The target is an ABM domain-containing protein from the Bacteroidota/Chlorobiota group.

Target sequence: MLIRIVRLTLEPARVAEFLRLFQESEDQIRAMPGCRFLELWQDADQPHVYCTHSHWDSADALNAYRRSALFGQVWPATKVLFAAPPVAFSVRPAVLPPAPGQI

Starting antibody Fv, numbered sequentially along each chain: VH: EVQLVQSGAEVKKPGASVKVSCKASGYTYTLAWIHWVRQAPGQGLEWIGGIFVLLGIAKYRQKFQGRVTMTADTSTSTVYMELSSLRSEDTAVYYCARNYYDPGSEGNQFALDVWGQGTLVTVSS VL: DVQVTQSPSSLSASVGDRVTITCRSSQSPPNEFDHIYTSWYLHKPGKAPQLLIYEASNRASGVPDRFSGSGSGTDFTLTISSLQPEDFATYYCMQLLDAPVTFGQGTKVEIK

All structures and changes in binding described here are predictions, not measurements.

The first variant, VH Phe110→Asn, leaves predicted binding about where it is in the starting design. In CDR-H3, the phenylalanine lies against target residues Ala69, Gly72 and Gln73. Asparagine keeps the Ala69 contact and hydrogen bonds to the backbone of target Arg67, while VH Asn99 loses its backbone hydrogen bond to Gln73. Gains and losses appear to cancel, and the starting design remains the baseline, the best design so far.

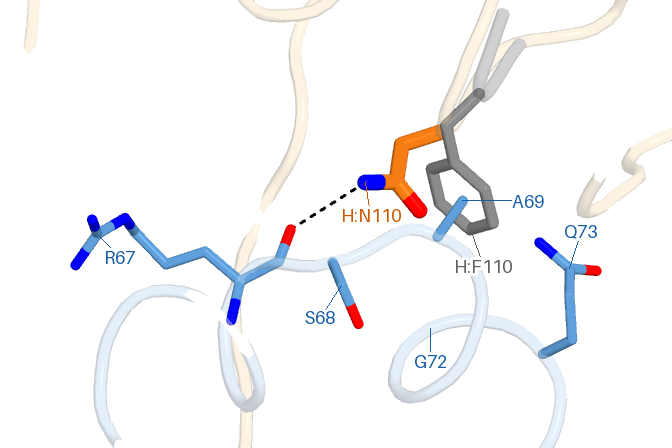
VH Phe110→Asn, with the old side chain in gray, the new one in orange, and target Arg67, Ser68, Ala69, Gly72 and Gln73 in blue. Here and below, any dashes link polar atoms that lie close in one sampled model; some don't hold up in repeat predictions, and the text doesn't count them.

VH Tyr100→Gly is predicted to strengthen binding. This CDR-H3 tyrosine only grazes target Gln73, and glycine is similarly peripheral. The new contacts arise elsewhere, as VH Tyr29 settles against target Gln28 and VH Tyr101 hydrogen bonds to it. Removing a bulky side chain and freeing the backbone may let the neighboring residues fit better. This variant becomes the baseline.

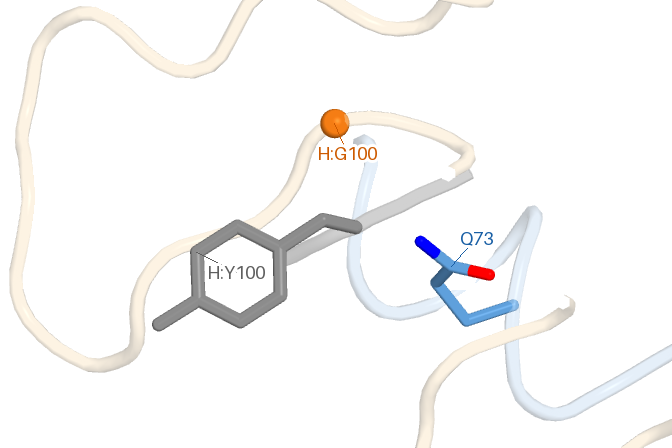
VH Tyr100→Gly beside target Gln73.

For VH Tyr29→Ile / VL Asp98→Tyr, the predicted effect is negative. Isoleucine in CDR-H1 gives up the tyrosine's hydrogen bond and close contact with target Gln28, although VH Tyr101 now leans on that residue. In CDR-L3, the new tyrosine keeps contact with target Pro76 and reaches Gly72, but cannot form the aspartate's salt bridge to Lys79. Either change could be responsible, and neither is kept.

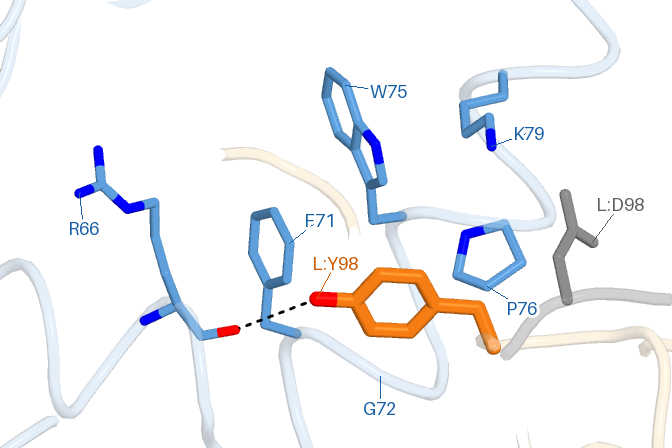
VL Asp98→Tyr among target residues including Gly72, Trp75, Pro76 and Lys79.

VH Phe110→Asn, now made alongside VH Gly100, gives a better predicted binder. The ring's contacts with target Ala69, Gly72 and Gln73 give way to hydrogen bonds with the backbone of Arg67 and Ser68, partners well suited to a small amide. Around target Gln73, backbone hydrogen bonds involving VH Trp33 and VH Asn99 disappear, while the Asn99 side chain and VH Phe52 gain contacts. VH Tyr101 trades its hydrogen bond to target Gln28 for packing. Since the same change is neutral in the starting design, its value depends on the glycine, perhaps because a more pliable CDR-H3 places the amide better. Asparagine joins the baseline.

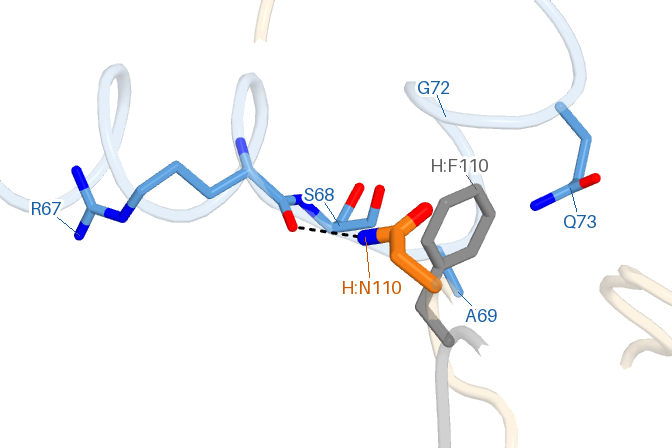
VH Phe110→Asn with target Arg67, Ser68, Ala69, Gly72 and Gln73.

VH Ile57→Glu / VL Asp98→Tyr is predicted to weaken binding greatly. Glutamate in CDR-H2 retains the isoleucine's contact with target Val80 and pairs with Arg14, but also brings its negative charge close to target Glu17. Nearby, VH Leu55 loses contact with target Leu21. The VL tyrosine still meets target Pro76 and replaces the salt bridge to Lys79 with a hydrogen bond. Repulsion and the cost of putting a charge against a nonpolar patch are plausible causes, though the tyrosine may share the blame. The baseline stands.

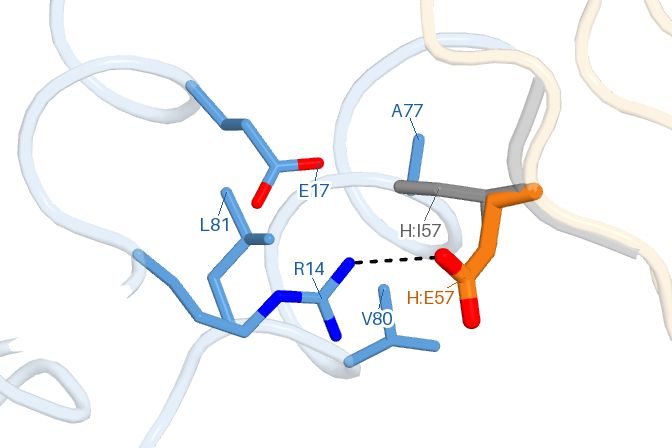
VH Ile57→Glu near target Arg14, Glu17, Ala77, Val80 and Leu81.

With VL Tyr37→Asn, the predicted effect is neutral. The CDR-L1 tyrosine rests against target Arg67 and hydrogen bonds to its backbone, whereas the shorter asparagine makes no lasting contact. VH Asn110 shifts from the Arg67 backbone to target Ala69 and Gln73, and VL His35 exchanges a hydrogen bond to the backbone of target Arg66 for contact with Arg67. These adjustments may absorb the loss. The change is not retained.

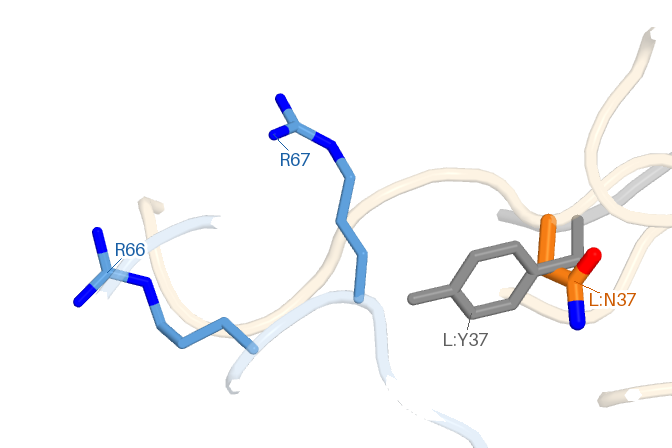
VL Tyr37→Asn next to target Arg66 and Arg67.

The VH Leu31→Tyr variant is a far poorer predicted binder. Leucine in CDR-H1 fits against Ser25 and Val74, which belong to separate helical stretches of the target. Tyrosine touches target Gln28, Leu70 and Val74 and hydrogen bonds to the backbone of Glu24. However, VH Leu54, Leu55 and Tyr101 lose their respective contacts with target Leu21, Glu17 and Gln28, while VH Ile57 and Lys59 gain others around target Val80. The larger ring seems to displace the heavy chain, at a cost that its own contacts do not repay. Leucine stays.

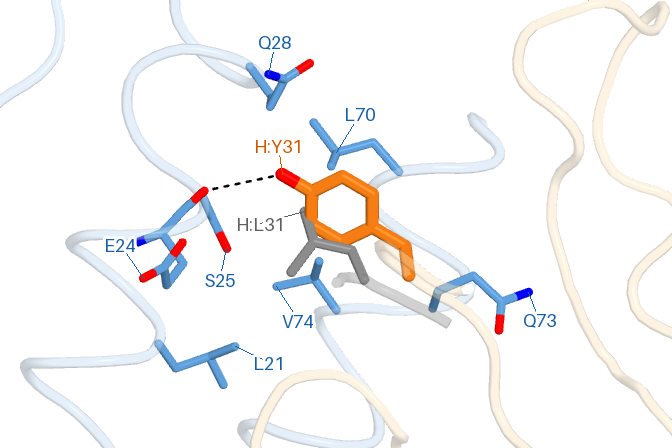
VH Leu31→Tyr amid target residues including Glu24, Ser25, Gln28, Leu70 and Val74.

VL Pro29→Asp / VL Pro100→Leu has a positive predicted effect. Neither proline engages the target steadily. Aspartate in CDR-L1 forms a salt bridge with target Arg67, while leucine in CDR-L3 remains out of contact. VL Glu32 gains a backbone hydrogen bond with target Arg66, VL His35 moves from Arg66 to Arg67, and VH Ile57 picks up target Ala77. An acid suits this arginine-rich patch, but replacing either proline could also relax a loop, so the credit cannot be assigned. Both changes enter the baseline.

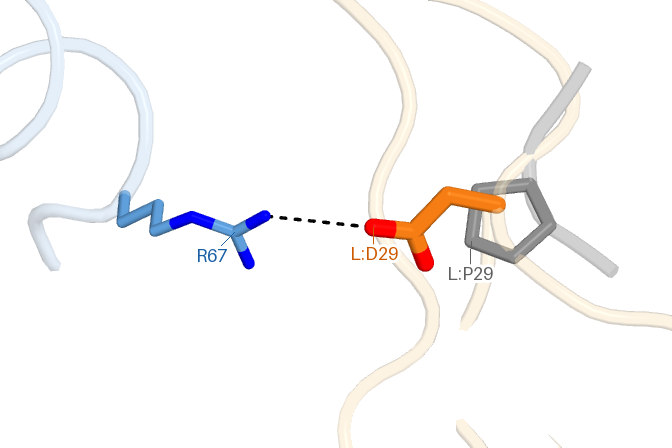
VL Pro29→Asp with target Arg67.

Predicted binding is essentially unchanged by VL Tyr37→Phe / VL Asp98→Gly. Phenylalanine stays against target Arg67 but lacks the hydroxyl that bonds to its backbone. Glycine abandons the salt bridge and packing with target Lys79 and only brushes Pro76, with which VL Ala99 also loses contact. The salt bridge thus appears dispensable here, suggesting that the earlier VL Tyr98 variants suffer from the ring's bulk or from their accompanying changes. The pair is set aside.

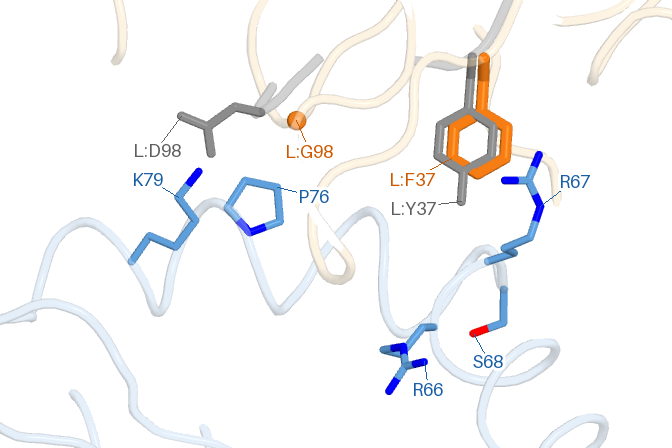
VL Tyr37→Phe / VL Asp98→Gly with target Arg66, Arg67, Ser68, Pro76 and Lys79.

VH Ile57→Leu yields a comparable predicted binder. Isoleucine contacts target Ala77 and Val80, and its differently branched isomer holds on to Val80 alone. An aliphatic side chain of this size seems sufficient even when its shape differs. The baseline keeps isoleucine.

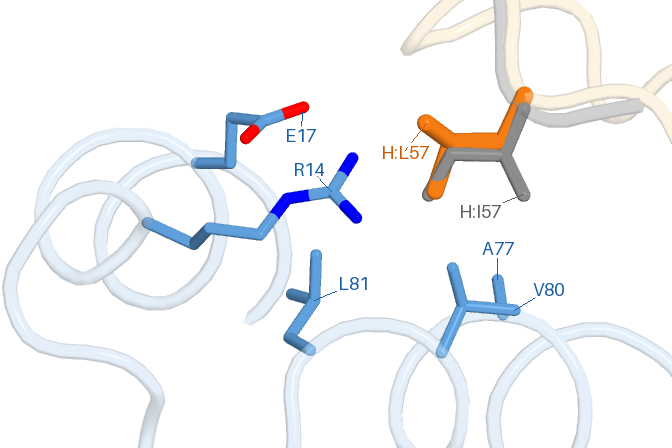
VH Ile57→Leu near target Arg14, Glu17, Ala77, Val80 and Leu81.

VL Phe33→Ile is predicted neither to strengthen nor to weaken binding. The CDR-L1 ring sits against target Trp75 and Ala88, while isoleucine finds Phe71 and Trp75. VL Asp34 gains a hydrogen bond to target Trp75, and VL Glu32 loses its salt bridge and backbone hydrogen bond with target Arg66. This nonpolar patch apparently accepts either an aromatic or a branched partner. Phenylalanine remains.

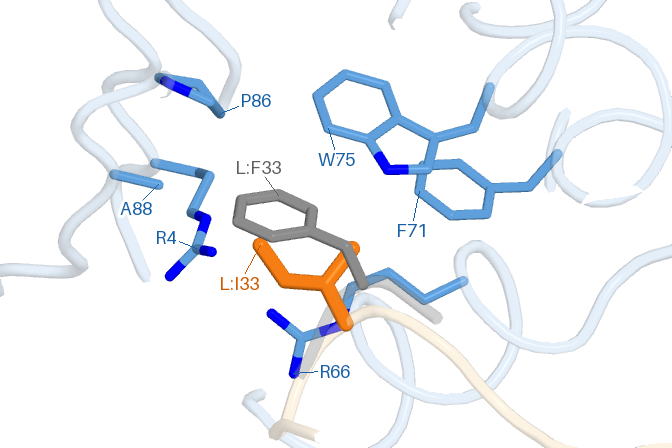
VL Phe33→Ile among target Arg4, Arg66, Phe71, Trp75, Pro86 and Ala88.

On its own, VL Tyr37→Phe has no appreciable predicted effect. The ring keeps its place against target Arg67, and only the hydrogen bond to that residue's backbone is lost. As the asparagine variant also suggests, this bond seems to add little, perhaps because water can satisfy the same groups. The baseline is unaltered.

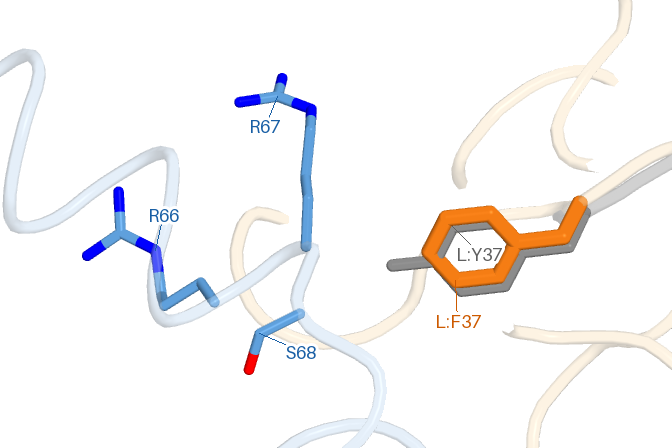
VL Tyr37→Phe beside target Arg66, Arg67 and Ser68.

For VH Trp33→Pro, the predicted effect is strongly negative. The CDR-H1 tryptophan spreads across Gln73, Pro76 and Ala77 on a target helix and hydrogen bonds to the Gln73 backbone. Proline merely contacts Gln73. VH Phe52 leaves target Leu21 and gains Pro76, VH Ile57 loses Ala77, and the VH Asn99 side-chain bond to Gln73 is replaced by backbone bonds from VH Asn99 and Gly100. These rearrangements apparently cannot replace the broad indole surface, and proline may also distort the local backbone. Tryptophan is kept.

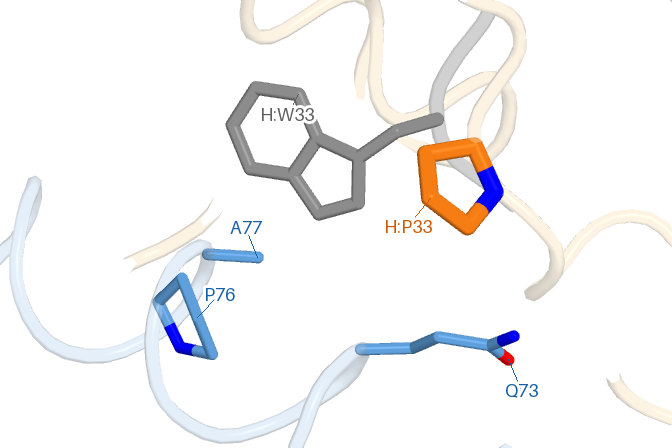
VH Trp33→Pro against target Gln73, Pro76 and Ala77.

The VH Gln109→Val variant is predicted to bind about as well as the baseline. Both side chains at this CDR-H3 position only skim target Ala69 and Gln73, so exchanging a polar group for a nonpolar one probably has little to act on. The change is not carried forward.

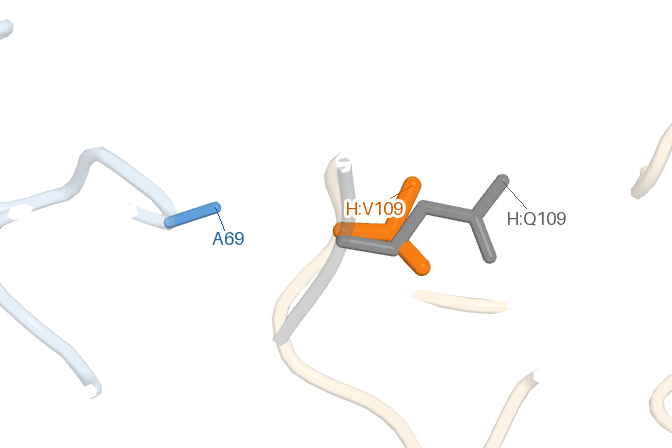
VH Gln109→Val near target Ala69.

VL His35→Gln makes little difference to predicted binding. Histidine in CDR-L1 lies against target Arg67, whereas glutamine has only glancing contact with Arg66 and Arg67. VL Asp34 gains packing against target Lys79, which may offset a small loss. Histidine stays in the baseline.

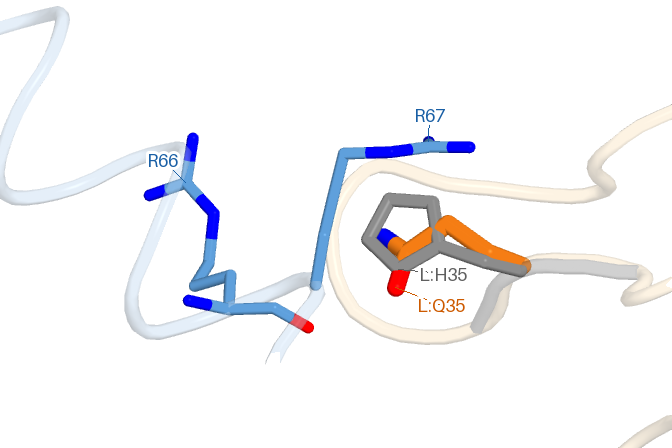
VL His35→Gln with target Arg66 and Arg67.

The predicted effect of VL Asp29→Tyr is neutral. The salt bridge to target Arg67 disappears, and tyrosine finds no stable contact in its place. This argues against the salt bridge as the main source of the earlier paired gain, which may owe more to replacing one or both prolines. Aspartate is retained.

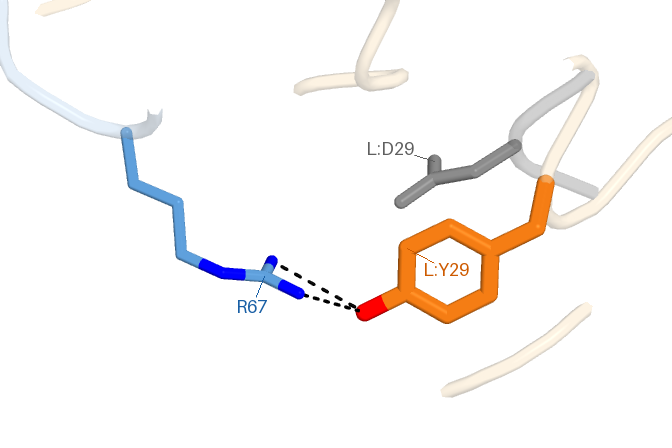
VL Asp29→Tyr beside target Arg67.

VL His35→Arg also leaves predicted binding much the same. Like histidine, arginine rests against target Arg67, but it places a positive charge near both Arg66 and Arg67. The contacts do not explain why this apparent repulsion is tolerated. The baseline holds.

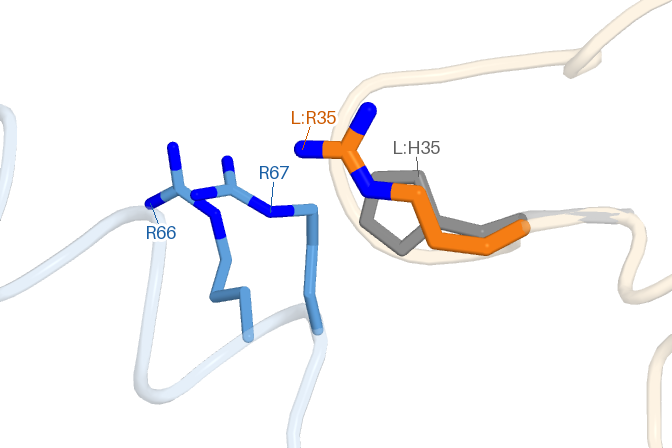
VL His35→Arg next to target Arg66 and Arg67.

The best design of the series carries VH Tyr100→Gly / VH Phe110→Asn / VL Pro29→Asp / VL Pro100→Leu. It is a far better predicted binder than the starting design, and its interface is modelled with confidence.

Final sequence: VH: EVQLVQSGAEVKKPGASVKVSCKASGYTYTLAWIHWVRQAPGQGLEWIGGIFVLLGIAKYRQKFQGRVTMTADTSTSTVYMELSSLRSEDTAVYYCARNGYDPGSEGNQNALDVWGQGTLVTVSS VL: DVQVTQSPSSLSASVGDRVTITCRSSQSDPNEFDHIYTSWYLHKPGKAPQLLIYEASNRASGVPDRFSGSGSGTDFTLTISSLQPEDFATYYCMQLLDALVTFGQGTKVEIK

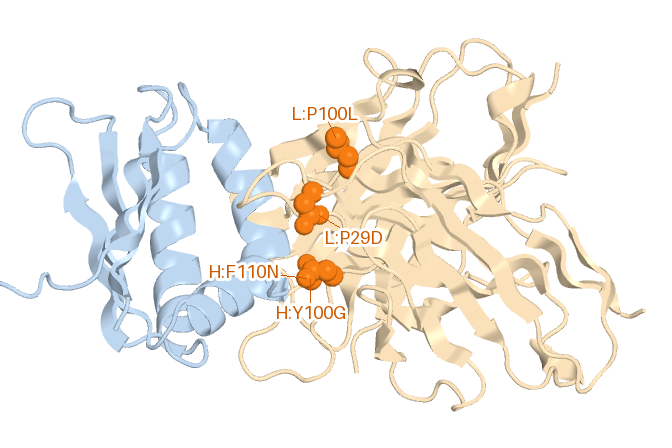
The whole final complex, with the target in pale blue, the binder in pale orange, and side chains that differ from the start as orange spheres.

Against this target, the predictions favor a closely fitted, largely nonpolar VH surface over the helices. The clearest preferences are for tryptophan at VH 33, covering target Gln73, Pro76 and Ala77, and for leucine over a larger ring at VH 31, against target Val74. Isoleucine or leucine serves at VH 57, beside target Val80. VH Phe52, Leu54 and Leu55 around target Leu21, and VH Tyr101 by target Gln28 and Leu70, extend this surface, although no variant tests them directly. In CDR-H3, the favored combination is glycine at VH 100 with asparagine at VH 110, whose amide reaches the target backbone at Arg67.

VL faces target Arg4, Arg66, Arg67 and Lys79 with acidic side chains, but the predictions are more permissive here. They favor replacing the prolines at VL 29 and 100 together, accept phenylalanine or isoleucine at VL 33 against target Trp75, and tolerate lost contacts at VL 29, 35, 37 and 98. They disfavor proline at VH 33 and tyrosine at VH 31, as well as tyrosine at VL 98 combined with either isoleucine at VH 29 or glutamate at VH 57.